# Designing a minibinder against a bacterial nucleotidyltransferase

The target is a bacterial nucleotidyltransferase: MAGDQPSPLDTASAQVLRELAVRYGVRDIRVFGSRSRGDARPDSDLDLLVRVDYERGVGRRLVRFCLEASRLLGLRVDVVTERSLDPTLHARILREARALP

The starting minibinder is: MSKKKEYVVEERKVKGPIQSMRDLLDIGLKMLKAAGIEVDENDLPPMAIDFDPKTKTYYVTASVTEQ

The two are predicted to dock like this:
């Protein structure tokens, strides 16, 4: 049953992220960190793993995605891409990453 | 049509690994503040973050628009 577990993020917030993703060319959003592990507080950062096409302008689009998500959700949103992580961090983050609800 | 040019005020190289893009955003915001560029929290800052996977280097670029 998809979405029957306590989600790292509520459905309304997930929909906001999906809409921003379309706007800024962000794909494959997953939650990791404390909200994925289940030890988050209400004010914990929202840690997102995303995919982007590395094309011109991606750096500005990622900044805009992160900041607008933070404003709309009222949380500190942090974004990483799979290619930007040290290999030693990849395995842990990929194991704990969870799809949006 | 009139086109405004952006001039790079500063670019910093940040070697990985990093834990988050938020750290790089904070660097860029500090660069803008040091350059005397005010950033309204309701506006998008004039900065970009790019990553070169070959050198594992992040480039944080702050810019200003030509008047």
């Amino acid at each position: 049953m998809a979405g029957d577990q306590p989600s790292p993020l509520d459905t309304a917030s997930a929909q906001v992220l999906r809409e921003l993703a379309v706007r800024y060319g962000v794909r494959d959003i997953r939650v990791f960190g404390s909200r994925s592990r289940g030890d988050a507080r209400p004010d914990s950062d929202l840690d997102l793993l995303v995919r982007v096409d590395y094309e011109r302008g991606v750096g500005r689009r990622l900044v805009r995605f992160c900041l607008e998500a933070s404003r709309l959700l009222g949380l500190r949103v942090d974004v990483v891409t799979e290619r930007s992580l040290d290999p030693t961090l990849h395995a842990r983050i990929l194991r704990e990453a969870r799809a949006l609800p | 049509m009139s086109k405004k040019k952006e001039y790079v005020v500063e670019e910093r190289k940040v070697k990985g690994p990093i834990q988050s893009m938020r750290d790089l955003l904070d660097i860029g915001l500090k660069m803008l503040k040091a350059a005397g560029i005010e950033v309204d929290e309701n506006d998008l800052p004039p900065m970009a973050i790019d990553f070169d996977p070959k050198t594992k280097t992040y480039y944080v670029t702050a810019s200003v628009t030509e008047q």

All structures and binding effects here come from calculation, not from experiment.

## P17L, R22V and F51I

What happens when the binder takes P17L in a loop, R22V in its helix and F51I in its second strand? Predicted affinity is lower, so the starting design remains the parent, the best design so far.

In the parent, Pro17 rests on target Asp86, Phe51 lies against target Arg83 and Ser84, and Arg22 hydrogen-bonds to target Ser70, Val77 and Asp78. The mutant cannot be placed reliably on the target, and no single swap can be blamed.

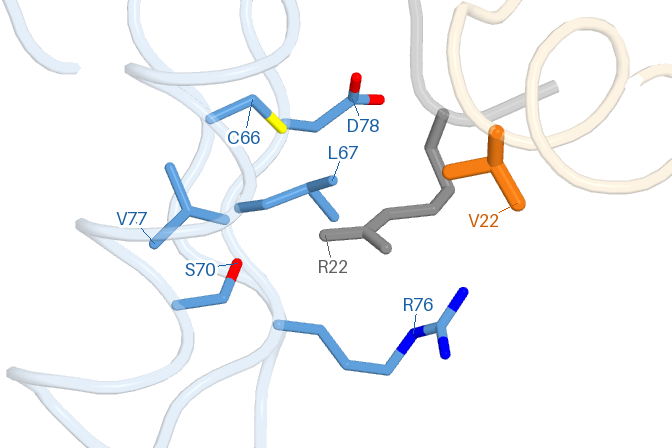
R22V is overlaid on the parent's pose near target Ser70, Arg76 and Asp78, with the old side chain gray, the new one orange and target residues blue. In every panel, a dashed line is a polar contact in that particular model; the discussion ignores those that don't recur across predictions.

## I18Y

Does an aromatic ring suit this binder loop position? I18Y leaves predicted affinity about the same and is not kept.

Ile18 only grazes target Leu85 and Leu89, whereas tyrosine settles against Leu89. Meanwhile, binder Leu25 loses contact with target Cys66, which may offset the gain.

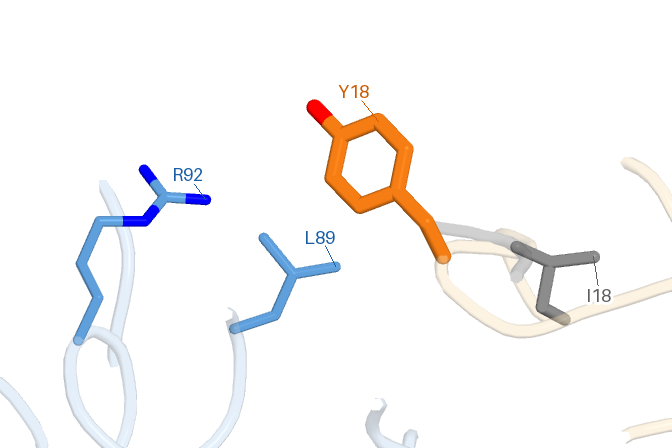
I18Y is shown beside target Leu89 and Arg92.

## M47Y

What about a tyrosine in the binder's second strand? M47Y is expected to hurt, and the parent stands.

Met47 lightly brushes target Arg60 and Val63. A rigid ring may fit poorly where a flexible chain sat, but the mutant has no trustworthy pose to confirm this.

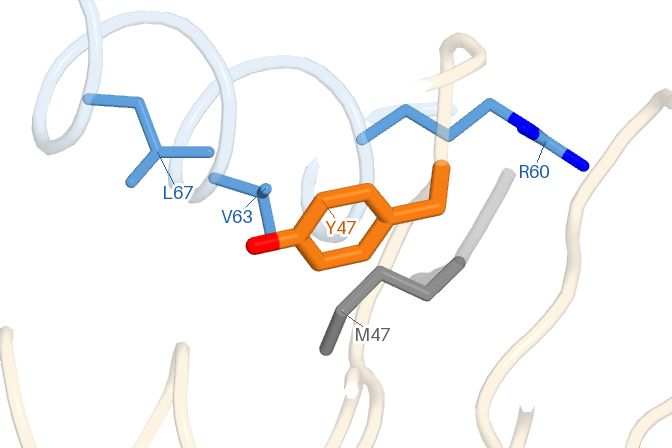
M47Y is overlaid on the parent's pose near target Arg60, Val63 and Leu67.

## Y58W

How does a larger ring fare in the binder's third strand? Y58W is strongly favored by the calculation, and this mutant becomes the parent.

Tyr58 engages only target Ser84, through packing and hydrogen bonds. Tryptophan gives up the bond to that serine's backbone, keeps the other interactions, and reaches target Tyr54 and Val58. Its broad ring probably covers this hydrophobic patch more fully.

The pose also shifts. Binder Pro17 gains a backbone hydrogen bond with target Asp86, and both Pro17 and Ile18 meet target Leu89. Binder Met21, Leu25 and Pro45 lose contacts with target Asp78, Cys66 and Leu67, respectively.

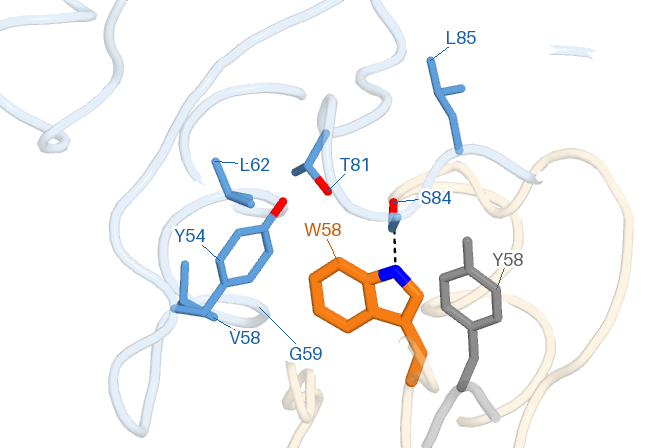
Y58W is shown among target Tyr54, Val58, Thr81 and Ser84.

## S20T

Does an extra methyl group in the binder's loop matter? S20T is predicted to be tolerated, without clear benefit, and is set aside.

Both serine and threonine hydrogen-bond to target Asp78. Threonine also nestles against target Asp78 and Val80, but this apparently adds little by itself.

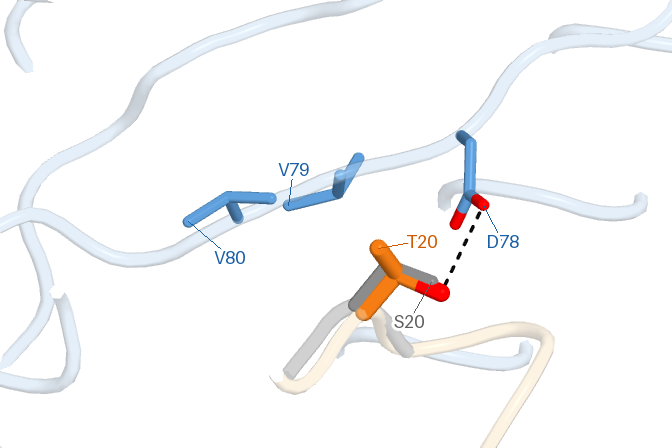
S20T is shown beside target Asp78, Val79 and Val80.

## Q19V, S20T and M47L

What if S20T comes with its loop neighbor Q19V and the strand swap M47L? The combination is predicted to be advantageous, and all three carry forward.

Gln19 has no lasting target contact, while valine skims target Val79, Val80 and Ser84. Thr20 packs as before, and Leu47 preserves methionine's backbone hydrogen bond to target Arg60. Binder Ile18 gains contact with target Phe32 and Leu85, suggesting a snugger hydrophobic fit. Since S20T alone makes little difference, the gain probably needs at least one of the other swaps.

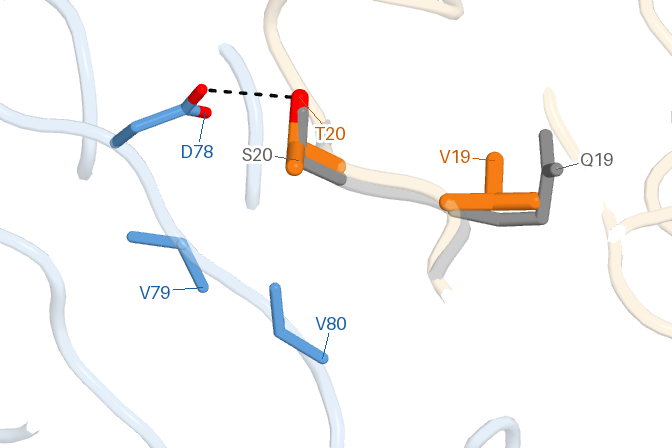
S20T and Q19V are shown along target Asp78, Val79 and Val80.

## M21F, R22V and I49T

How do M21F and R22V in the binder's helix combine with I49T in its second strand? They are predicted to be severely damaging and are dropped.

In the parent, Met21 sits against target Leu62 and Val79, Arg22 makes its hydrogen bonds, and Ile49 pairs backbone to backbone with target Gly59. The mutant has no dependable pose. Phenylalanine might crowd methionine's site, and valine generally suits helices poorly, but these effects cannot be separated.

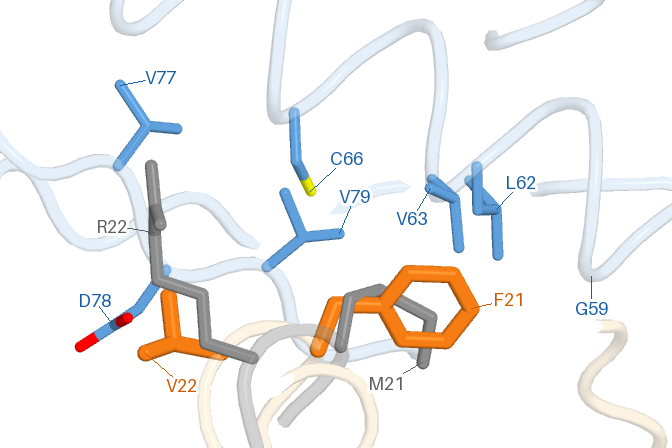
M21F and R22V are shown with target Leu62, Val63, Asp78 and Val79.

## V39K

What does a positive charge do in this binder loop? V39K leaves predicted affinity essentially unchanged, and the parent stays. Neither valine nor lysine makes lasting contact with the target, which probably explains the result.

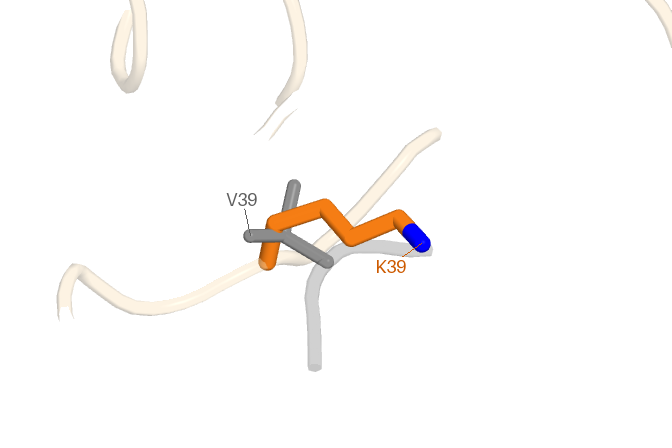
V39K is shown with no target residue close enough to draw.

## P17D, T20D and D50E

What follows from placing acids in the binder's loop with P17D and T20D, and lengthening one in its second strand with D50E? The mutant is disfavored by the calculation and is not adopted.

Pro17's backbone bond with target Asp86 gives way to hydrogen bonds between Asp17 and target His90. Asp20 loses threonine's hydrogen bond to target Asp78 and its packing on Val80, and puts a like charge beside Asp78. Glu50 keeps the bond to target Gly57 and adds contact with target Arg56. Repulsion from Asp78 is a plausible cause, though no mutant isolates it.

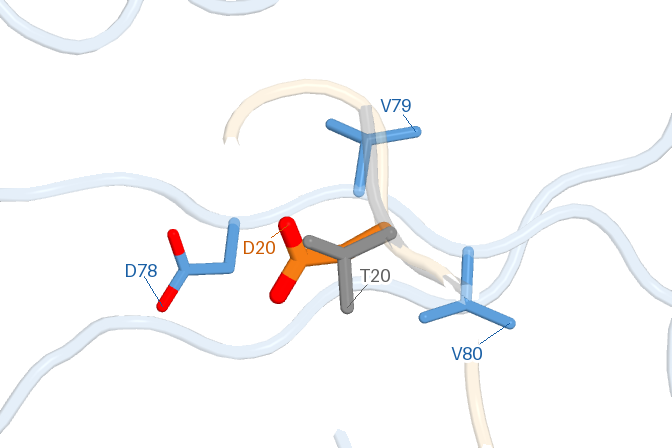
T20D is shown beside target Asp78, Val79 and Val80.

## R22M

Does the binder's helix need its arginine? R22M is predicted to be tolerated, with no clear gain, so Arg22 stays.

Arginine hydrogen-bonds to target Ser70 and the Val77 backbone, but lies near the positive target Arg76. Methionine trades those bonds for packing on target Cys66 and Leu67, while retaining the backbone bond to target Asp78. New packing and relief from repulsion may balance the lost bonds.

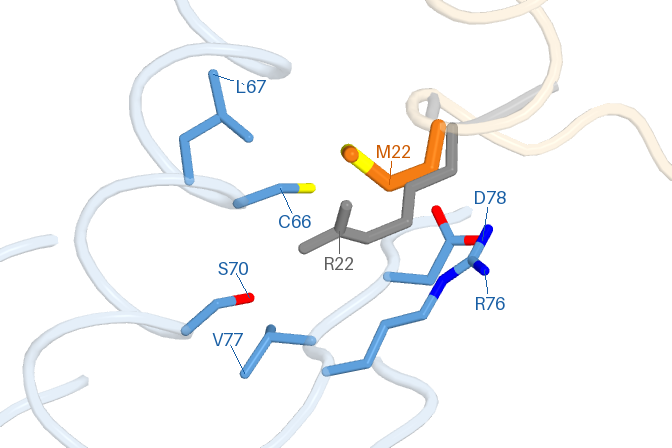
R22M is shown among target Cys66, Leu67, Ser70, Arg76 and Asp78.

## I49F

What does more bulk do in the binder's second strand? I49F is neither favored nor disfavored by the calculation, and the parent is retained.

Both residues pair with the backbone of target Gly59. Phenylalanine also reaches target Val63, but binder Asp50, Lys56 and Trp58 lose contacts elsewhere, perhaps cancelling the benefit.

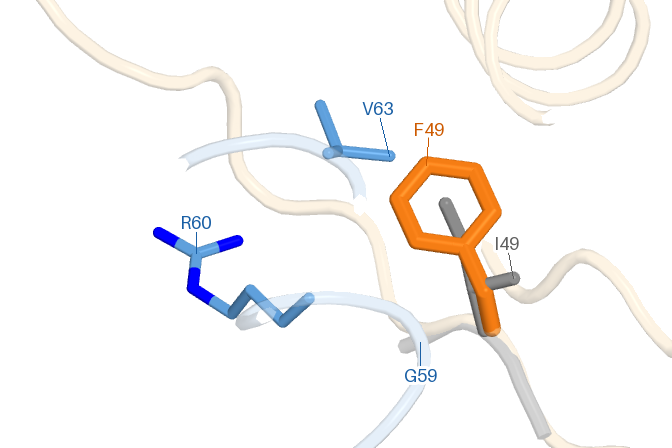
I49F is shown near target Gly59, Arg60 and Val63.

## P45D

How does an acid fare in the loop before that strand? P45D is expected to help, and this mutant becomes the parent.

Proline and aspartate both hydrogen-bond through their backbone to target Arg60, so the direct contacts do not explain the gain. Elsewhere, binder Leu44 now touches target Val63, and binder Pro17 regains packing on target Asp86. A negative charge may suit the nearby target Arg60 and Arg64, although no salt bridge appears.

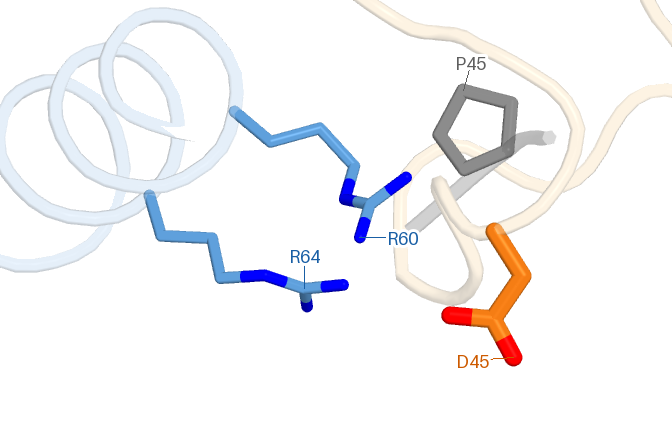
P45D is shown in an overlay of both binders near target Arg60 and Arg64.

## D26E

Does a longer acid in the binder's helix change anything? Predicted affinity holds about level with D26E, which is left out. Neither side chain steadily engages the target.

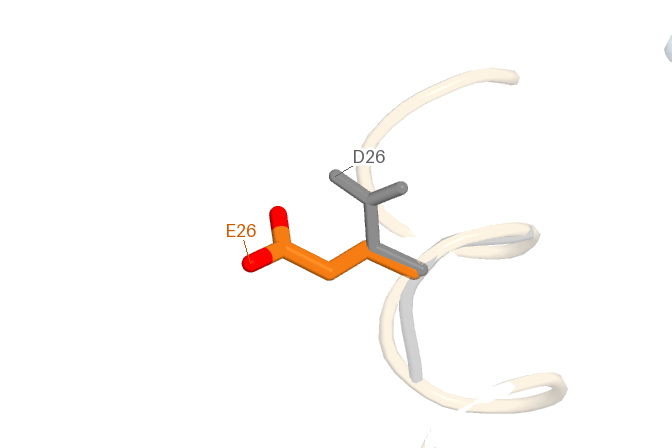
D26E is shown without target residues, as none is nearby.

## E6I

What if the binder's first strand loses a charge? E6I is expected neither to help nor to hurt, so Glu6 remains.

Glu6 forms a salt bridge with target Arg60 in the starting design, but has no stable partner on the target in the current parent. Isoleucine finds none either, so there seems little to lose or gain.

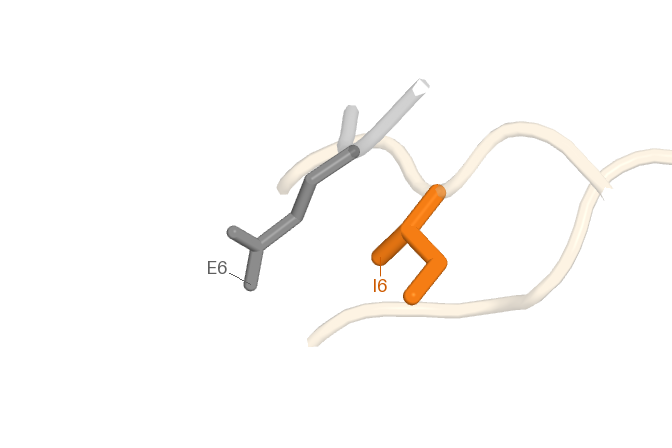
E6I is shown with no target residue in drawing range.

## I18L

Does side-chain branching matter in the binder's loop? I18L is predicted to be roughly neutral and is not carried forward.

Ile18 contacts target Phe32, Val80, Leu85 and Leu89. Leucine keeps only Val80 and Leu89, while binder Leu44 gains a backbone hydrogen bond to target Arg60. The patch appears to accept different hydrophobic shapes.

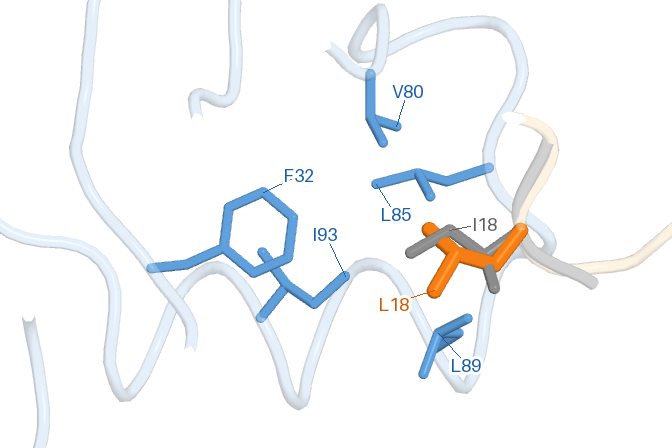
I18L is shown among target Phe32, Val80, Leu85 and Leu89.

## K30A

What comes of trimming a lysine on the binder's helix? K30A makes no clear difference to predicted affinity, and the parent stands. Neither residue holds a contact with the target.

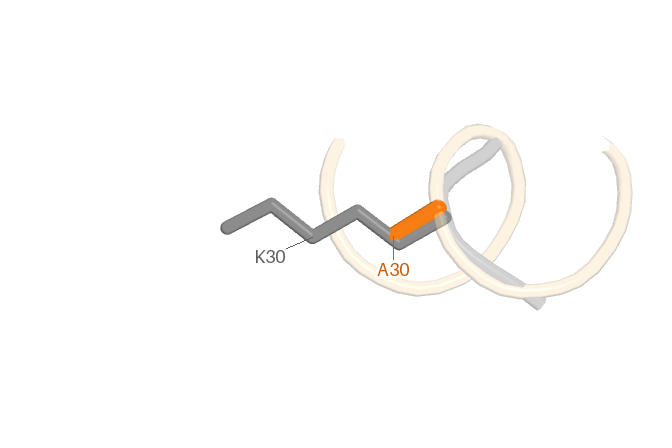
K30A is shown with no target residue near enough to include.

## What this target wants from a binder

The best design overall carries Q19V, S20T, P45D, M47L and Y58W: MSKKKEYVVEERKVKGPIVTMRDLLDIGLKMLKAAGIEVDENDLDPLAIDFDPKTKTWYVTASVTEQ

Its predicted affinity is far higher than the starting design's, and its interface is modelled with confidence.

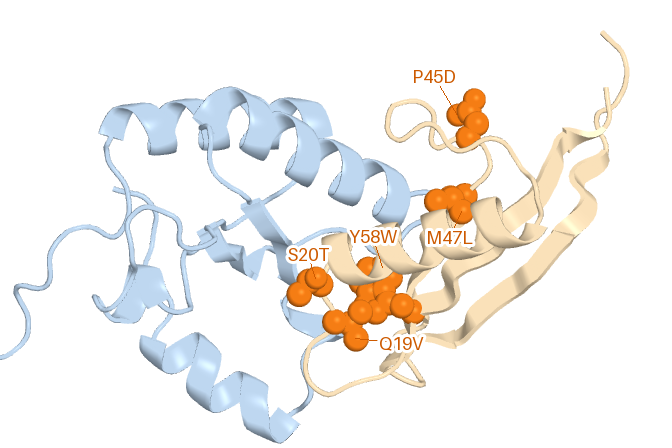
The whole complex shows the target in pale blue and the binder in pale orange, with the swapped side chains as orange spheres.

Most clearly, the predictions favor tryptophan at binder position 58, against target Tyr54, Thr81 and Ser84, with binder Phe51 alongside. They also favor aspartate at binder position 45, near the target's arginines, and Val19, Thr20 and Leu47 as a set.

Hydrophobic binder residues carry much of the remaining interface: Ile18 on the target patch around Leu89, and Met21, Leu25 and Leu44 on the target helix around Val63. Backbone hydrogen bonds join binder Pro17, Met21 and Ile49 to target Asp86, Val79 and Gly59, respectively. Binder positions 18 and 49 tolerate other bulky hydrophobic side chains, and position 22 accepts arginine or methionine.

The predictions argue against tyrosine at binder position 47. Less certainly, since these swaps come only in groups, they discourage an acid beside target Asp78, replacing binder Pro17, and the combinations containing R22V. Swaps at binder positions 6, 26, 30 and 39, which lack steady target contact, offer no clear predicted gain.